The target is a MarR family protein (MarR) from Commensalibacter communis.

Target sequence: MNISKEPNEVSELRNNIVALARALKQSARSGDESWSNLMVLGLIERSNGKITPSEIGAALEIRSSNLASLLKNLLQRKLIIRVTDENDKRKILLGITDSGLNLVRTKRQERDLWLQEAMQSLSQEEQTQLFEAGKLIKRIIDSKLEQD

Starting minibinder sequence: SRLELFDKAVYKAIEFAEENGIPEVLVFDAAYYLFLKLFRENGLPDEEDERAYLEYVEEDEEVRKLYEILEEHFGN

This is the structural model for those sequences.
């Protein structure tokens, strides 16, 4: 029995999603900023000054040795600051600075511009279809995360 | 957990740096030293992390000076 061709569309979709994600990640590598730094900065930004070093390490699965070096780099560059937790003074919270926020936003704009330019080869109708497909991708991701 | 010990180490490093005039940029270097010490004292040494830290200490003069200060205050 030959089953090689029936799931071809699913495999092709997976390959294209992976390839697009890789291209977006590579477009954000302009300059000297590592992907790990951008992930940590983005997490700190979304946490609105209410995240500890251990929470960052757990969320991004970063070893303590790598986390210490990464946070030192961000602090030294003044991309993050320390914030004191009013409810537990033994906790050290991390917040993003204006410089850190500008860096995150600039790198997001670079990825958005790359995608916008790449989409220019598509018709308006095709672009609309792609935006709608993006919503479906989010629903799939949210559904799988809730199963845990 | 291992990462919860890191938070404790960061807290202690900040107190130590304030009391001893250690530059803020070295706080996480001090935190990493204290983290390794706490983790070893809890019977959970990580030889890879300890080796990496000692190599880093040998390569950076500011970190080496900090290490000597930390050893005077926290060394056995």
């Amino acid at each position: 029995m030959n089953i090689s061709k029936e799931p071809n569309e699913v495999s092709e979709l997976r390959n294209n999603i992976v390839a697009l994600a890789r291209a977006l990640k590579q477009s954000a590598r302009s300059g000297d900023e590592s992907w790990s730094n951008l992930m940590v900065l983005g997490l700190i930004e979304r946490s609105n000054g209410k995240i500890t070093p251990s929470e960052i390490g757990a969320a991004l699965e970063i070893r303590s040795s790598n986390l210490a070096s990464l946070l030192k780099n961000l602090l030294q560059r003044k991309l993050i600051i320390r914030v004191t937790d009013e409810n537990d003074k033994r906790k050290i919270l991390l917040g993003i600075t204006d410089s850190g926020l500008n860096l995150v936003r600039t790198k997001r704009q670079e990825r958005d511009l790359w995608l916008q330019e790449a989409m220019q080869s598509l018709s308006q109708e095709e672009q609309t279809q792609l935006f709608e497909a993006g919503k479906l991708i989010k629903r799939i991701i949210d559904s799988k995360l809730e199963q845990d | 957990s291992r990462l919860e010990l890191f938070d404790k180490a960061v807290y202690k490093a900040i107190e130590f740096a304030e009391e001893n005039g250690i530059p803020e940029v070295l706080v996480f270097d001090a935190a990493y030293y204290l983290f390794l010490k706490l983790f070893r004292e809890n019977g959970l040494p990580d030889e890879e992390d300890e080796r990496a830290y000692l190599e880093y200490v040998e390569e950076d003069e500011e970190v080496r000076k900090l290490y000597e200060i930390l050893e005077e205050h926290f060394g056995n």

Nothing here comes from a binding experiment: every structure and outcome is a prediction.

What happens when the binder takes L3F and F28M together? The pair is predicted to diminish binding relative to the starting design, which stays as the template, the best design so far and the basis of the next mutant. In the binder's first helix, L3 rests on target S54 and A58, while F28 in its second helix lies against target L71, K72 and L75. The mutant cannot be placed reliably on the target, so its contacts are unknown, and neither mutation can be blamed alone.

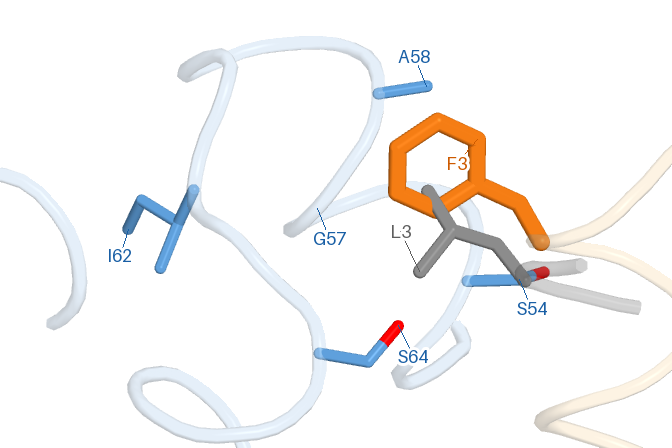
L3F is shown near target S54, A58 and S64, with the old side chain in gray, the new one in orange and target residues in blue. Dashes in these pictures mark polar contacts in a single prediction; some don't hold up in repeat predictions, and the text doesn't count them.

How does the template respond to D29A with D49E? This mutant is more likely to bind, by the model, and becomes the template. A29 gives up the salt bridge to target K72, and E49, in the third helix, keeps a hydrogen bond to target S65 but loses the bridge to target R63. Target K72 changes partners, leaving binder F28 and Y56 to pack against L26 and pair with E62. That rearrangement may offset the lost bridges, though the effects of the two mutations cannot be separated.

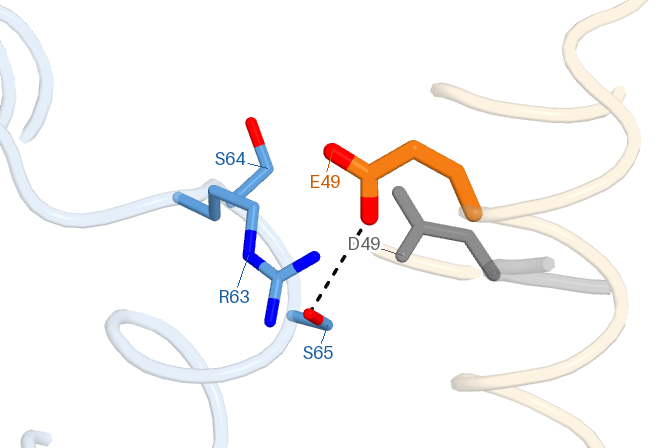
D49E is shown beside target R63, S64 and S65.

What comes of combining L3N and D60L? The combination is computed to be strongly unfavorable and is dropped. A polar side chain replaces the leucine lying on target S54 and A58, and the binder loop residue D60 loses the charge that pairs with target K72 in the current template. Either change could matter, and the mutant has no dependable pose to tell them apart.

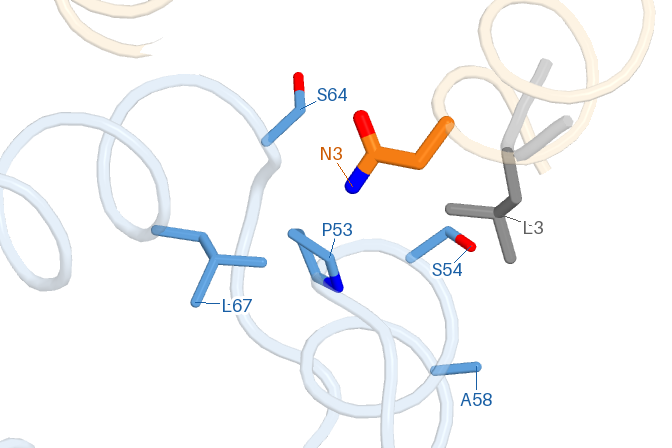
L3N appears with target P53, S54, A58, S64 and L67.

What does Y32M do on its own? It is predicted to diminish binding sharply, so the template keeps Y32. This second-helix ring covers target S64, S65 and A68, small residues that a broad side chain can lie across. Flexible methionine may cover them less well in this particular template, but the mutant's position is too uncertain to show that.

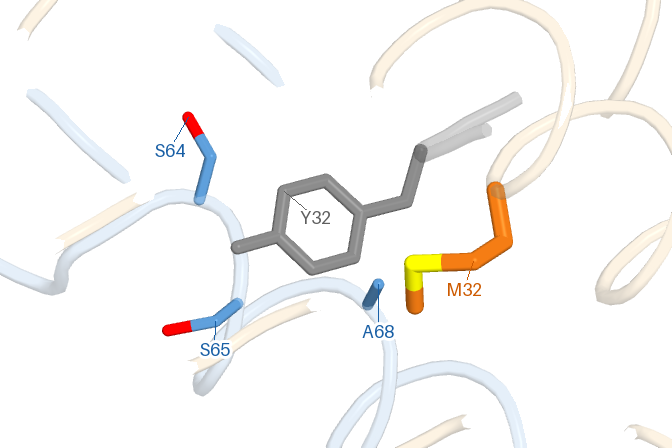
Y32M is overlaid on the template's pose beside target S64, S65 and A68.

How does L3N fare alongside Y56A? By the model, this mutant is less likely to bind, and it is set aside. In the template, L3 touches target S54 and A58, and Y56 in the third helix touches target S69. No trustworthy arrangement emerges once both are replaced. Both mutants containing L3N rank lower, but each carries another mutation, so the asparagine's own effect remains unknown.

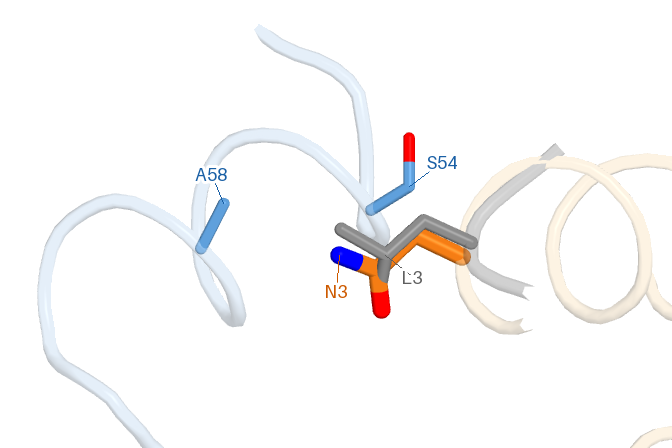
L3N is drawn next to target S54 and A58.

What is the effect of I14Y in the first helix? It is predicted to boost binding and is carried forward. Tyrosine lies against target R82 and I92, as isoleucine does. Elsewhere, binder V10 gains contact with target P53, while binder E24 loses its salt bridge to target R82. An aromatic ring with a polar tip plausibly suits a patch that combines arginine's flat charged group with a hydrophobic side chain.

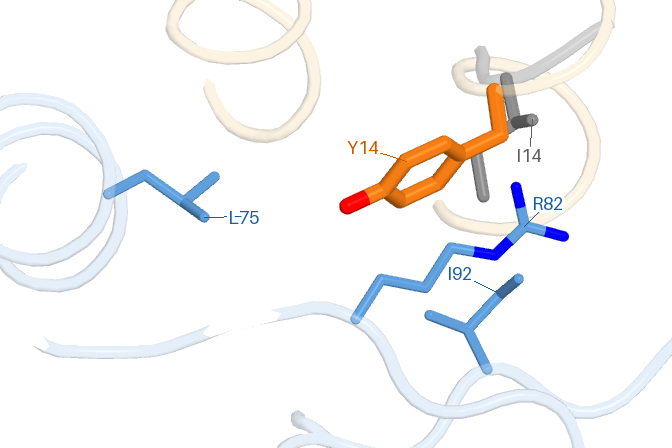
I14Y is shown among target L75, R82 and I92.

Does it matter if the fourth helix carries E62D? The mutation is computed to be highly unfavorable, and E62 stays. In the template, this glutamate forms a salt bridge with target K72. Aspartate has the same charge but is one carbon shorter, so it may fail to reach. That is only an inference, since the model finds no convincing placement for the mutant.

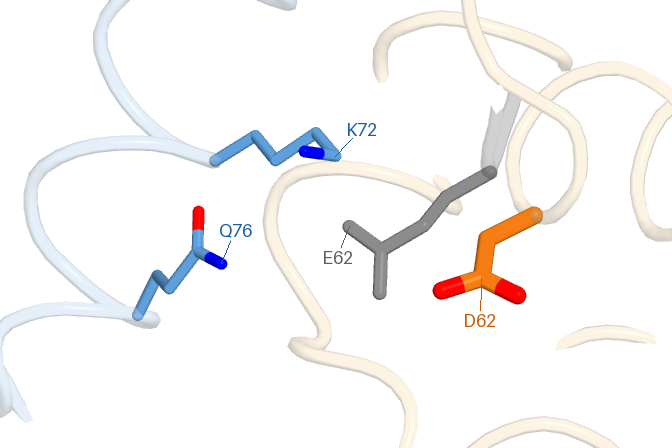
E62D is superimposed on the template's pose near target K72 and Q76.

And what of the same shortening in the second helix, E24D? This mutant is less likely to bind, by the model, and is not kept. Binder E24 leans on target L75, whereas D24 only grazes target L75 and R82. Binder E49 gains a hydrogen bond to the backbone of target S65, apparently without making up the difference. Glutamate's extra carbon may be useful here for packing.

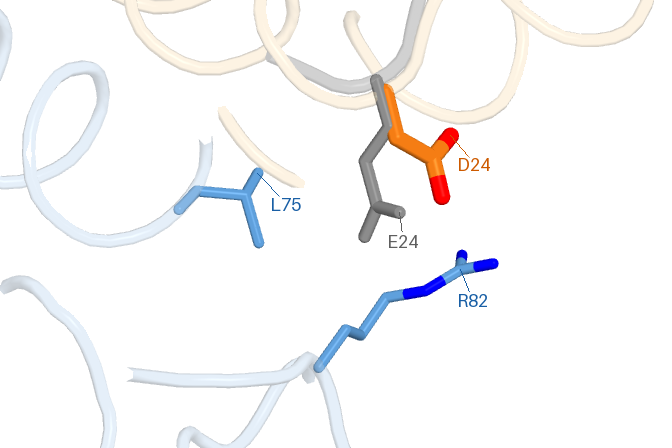
E24D is shown with target L75 and R82.

What happens when Y32F removes the tyrosine hydroxyl? Predicted binding is essentially unchanged, and the template retains Y32. Phenylalanine covers the same target residues, S64, S65 and A68, while binder E49 adds hydrogen bonds to the target backbone at S64 and S65. The hydroxyl therefore seems dispensable in this setting.

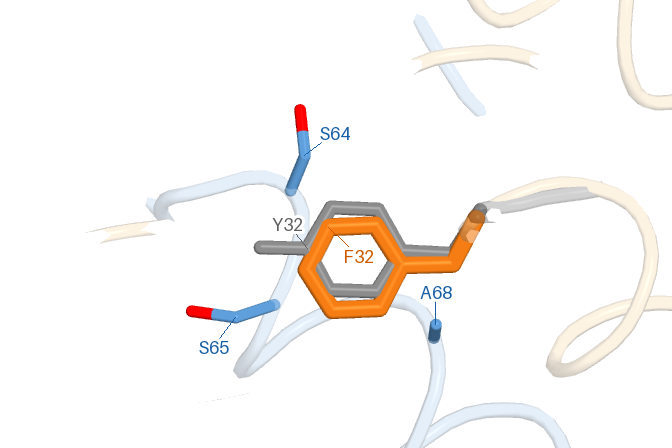
Y32F appears beside target S64, S65 and A68.

How does the binder fare with L3G? The mutation is computed to be favorable and joins the template. Leucine's packing against target S54 and A58 gives way to a backbone hydrogen bond between G3 and target S54. Removing the side chain may let the start of the first helix approach more closely. A residue that touches the target is not necessarily the best occupant of its position.

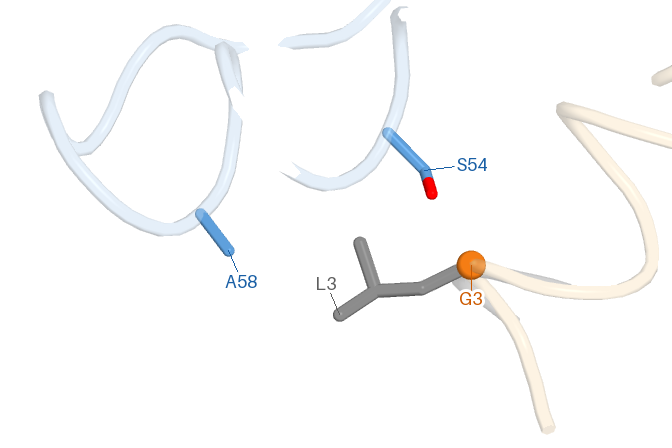
L3G is shown next to target S54 and A58.

What follows from pairing F35I with E49T? The mutant is about as likely to bind as the template, by the model, and is not adopted. In the template, F35 touches target S64 and E49 now forms a salt bridge with target R63. Neither replacement holds a lasting contact with the target, which suggests that these two interactions are not essential here.

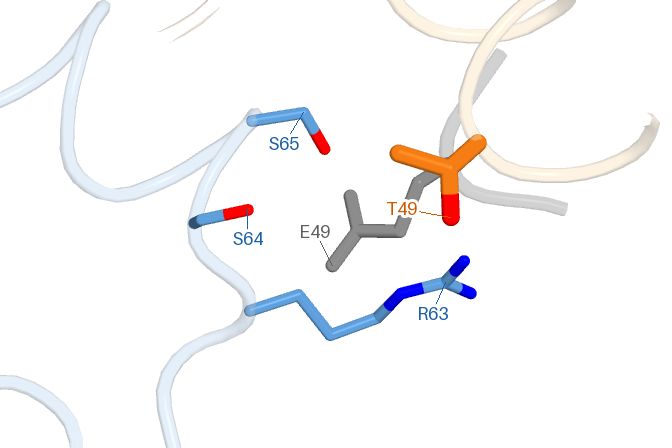
E49T is drawn with target R63, S64 and S65.

What about F28L and F35H, both in the second helix? Together they are predicted to diminish binding greatly, and the template stands. Binder F28 spans target P53, A68, L71, L75 and L94, but leucine reaches only A68 and L71. H35 hardly meets target S64, and binder V10 and Y11 lose contact with target P53 and I92, respectively. Poorer filling of the hydrophobic patch around binder position 28 is a plausible cause, although the histidine may contribute.

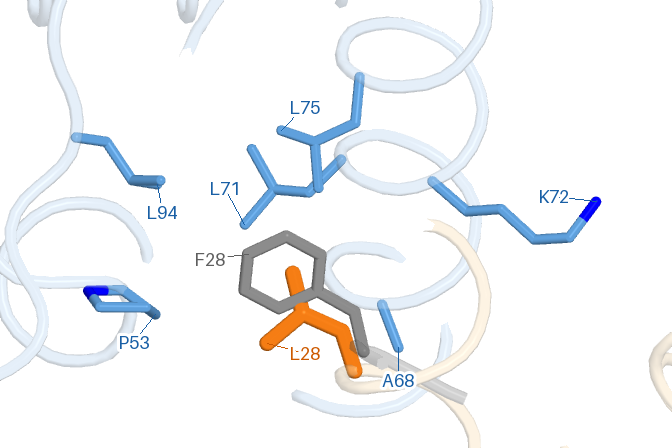
F28L is shown among target P53, A68, L71, K72, L75 and L94.

How do Y11E and E24P affect the design? By the model, this mutant is far less likely to bind, and both mutations are discarded. Binder Y11 lies against target R90 and I92, and binder E24 against target L75. The mutant has no reliable pose, so any explanation rests on general chemistry: glutamate lacks the ring's packing surface, and proline can strain a helix.

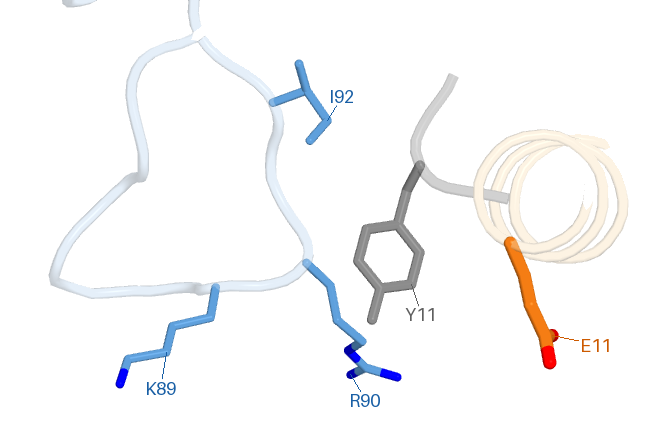
Y11E is laid onto the template's pose near target K89, R90 and I92.

What results from the neighboring mutations F6Q and D7Y? They are computed to be very unfavorable and are left behind. Binder D7 hydrogen-bonds to target T52 and S54, including the S54 backbone, whereas Y7 merely brushes target D88. Q6 still touches target S54 and adds a hydrogen bond to target S64, but lacks F6's contact with target P53. Binder Y11 also leaves target I92. A new hydrogen bond from binder E49 to the target S65 backbone seems too little to replace this compact polar network and its surrounding packing.

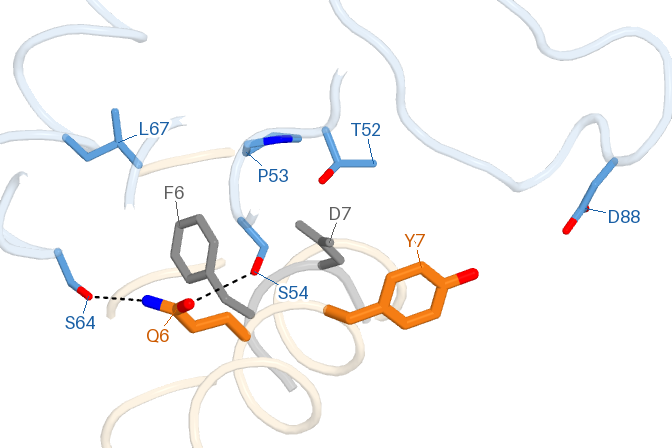
D7Y and F6Q are shown with target T52, P53, S54, S64, L67 and D88.

What happens when A29D accompanies Y32M? The pair is predicted to boost binding and gives the new template. The restored D29 packs against target K72 and forms a salt bridge with it, while M32 touches target S65 and A68 but not S64. Binder F6 picks up target S64, F28 regains target K72, and D46 pairs with target R63. Packing is lost between binder L26, F28 and Y56 and target K72, L94 and S69, respectively.

Y32M alone is computed to be strongly unfavorable in an earlier template, so context evidently matters. D29 may compensate for it, but I14Y and L3G are now present too, and no mutant isolates the cause.

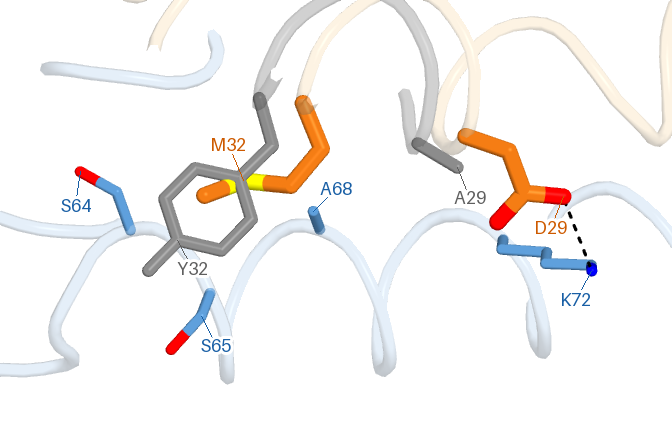
Y32M and A29D appear beside target S64, S65, A68 and K72.

How does this template take F6N? The mutant is much less likely to bind, by the model, so F6 is retained. Its ring sits among target P53, S64 and L67, and a small polar asparagine probably cannot fill that largely nonpolar space. The mutant's placement is uncertain, but this reading agrees with the result for the pair containing F6Q.

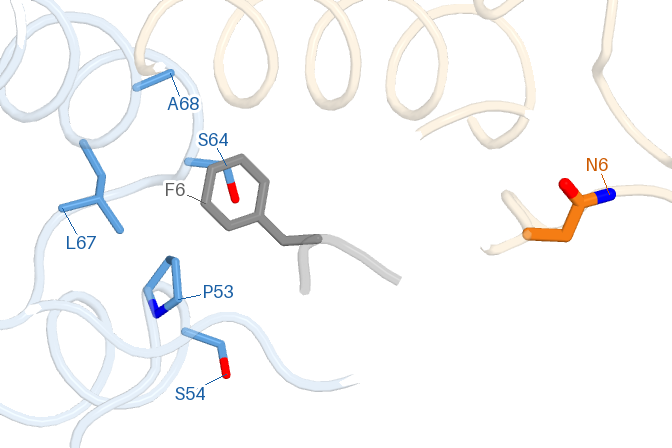
F6N is overlaid on the template's pose among target P53, S54, S64, L67 and A68.

What does Y56K bring to the third helix? It is computed to be roughly neutral, and Y56 remains. Tyrosine hydrogen-bonds to target K72, while lysine bonds to target S69 and puts its positive charge near that of K72. Binder E49 also gains a hydrogen bond to the target S65 backbone. The new bonds may balance the lost one and the repulsion.

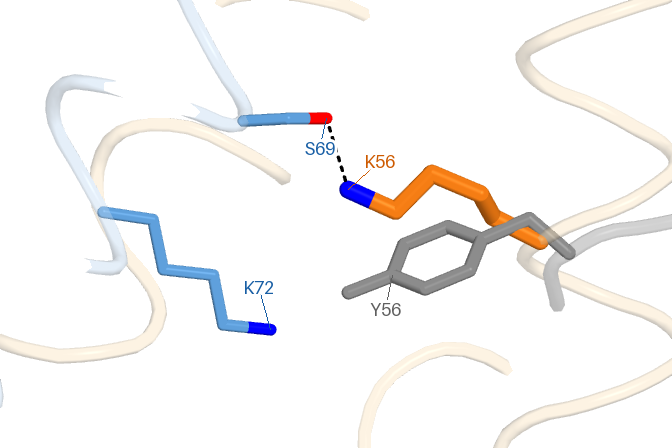
Y56K is shown near target S69 and K72.

What is the outcome of D7N with F28P? The pair is predicted to diminish binding severely and is not carried forward. N7 preserves the hydrogen bonds to target S54 but loses the one to target T52. P28 still meets target A68, K72 and L75 but misses L71, and binder E24 slips off target L75. Proline may distort the second helix as well as fill less space, though the lost charge at binder position 7 could also count.

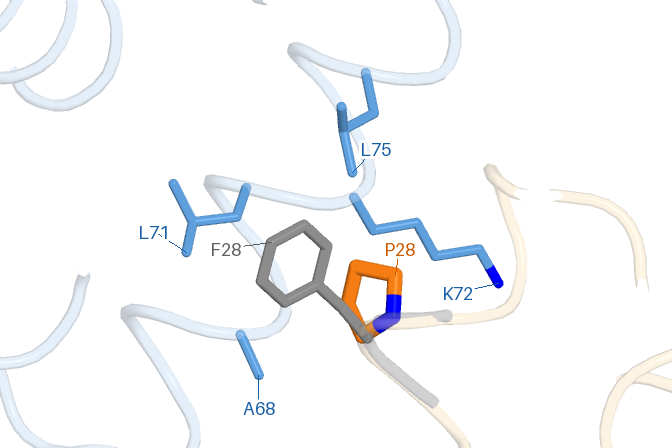
F28P is drawn with target A68, L71, K72 and L75.

The highest-ranked variant in the series is the template produced by A29D with Y32M, which is far more likely to bind than the start, by the model. It carries L3G, I14Y, Y32M and D49E, with position 29 back at its original aspartate, and its interface is predicted with confidence.

Final minibinder sequence: SRGELFDKAVYKAYEFAEENGIPEVLVFDAAMYLFLKLFRENGLPDEEEERAYLEYVEEDEEVRKLYEILEEHFGN

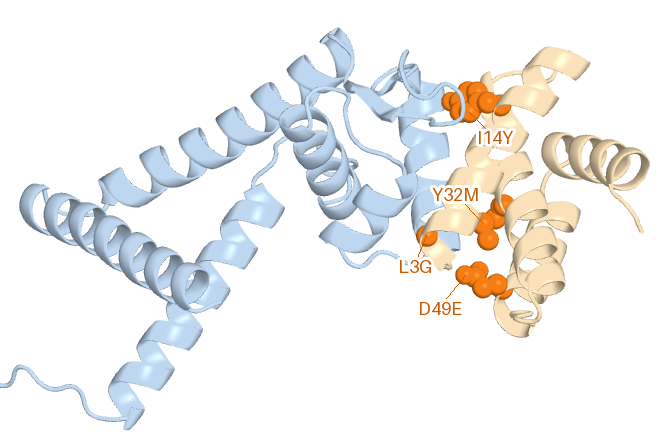
The whole final complex is shown with the target in pale blue, the binder in pale orange and the side chains that differ from the start as orange spheres.

For this target, the predictions favor an interface carried mainly by the binder's first two helices. Large hydrophobic rings suit binder position 6, against target P53 and L67, and position 28, against target A68, L71, K72 and L75. Binder V10, Y11 and Y14 surround target I92, with the tyrosines also lying against target R90 and R82. Near target T52 and S54, the model prefers glycine at binder position 3 and a short hydrogen-bond acceptor, aspartate, at position 7.

Around this core, the predictions favor acidic residues facing the target's positive charges: binder D29 with target K72, E18 with target R82, and D46 and E49 with target R63. Binder position 32 accepts either aromatic ring tested, and methionine in the final context that includes D29. Positions 35, 49 and 56 tolerate some change. The predictions argue against shortening binder E24 or E62 and against a polar residue at position 6. On the less direct evidence of paired mutations, they also discourage replacing D7, Y11 or F28, or putting proline in the second helix.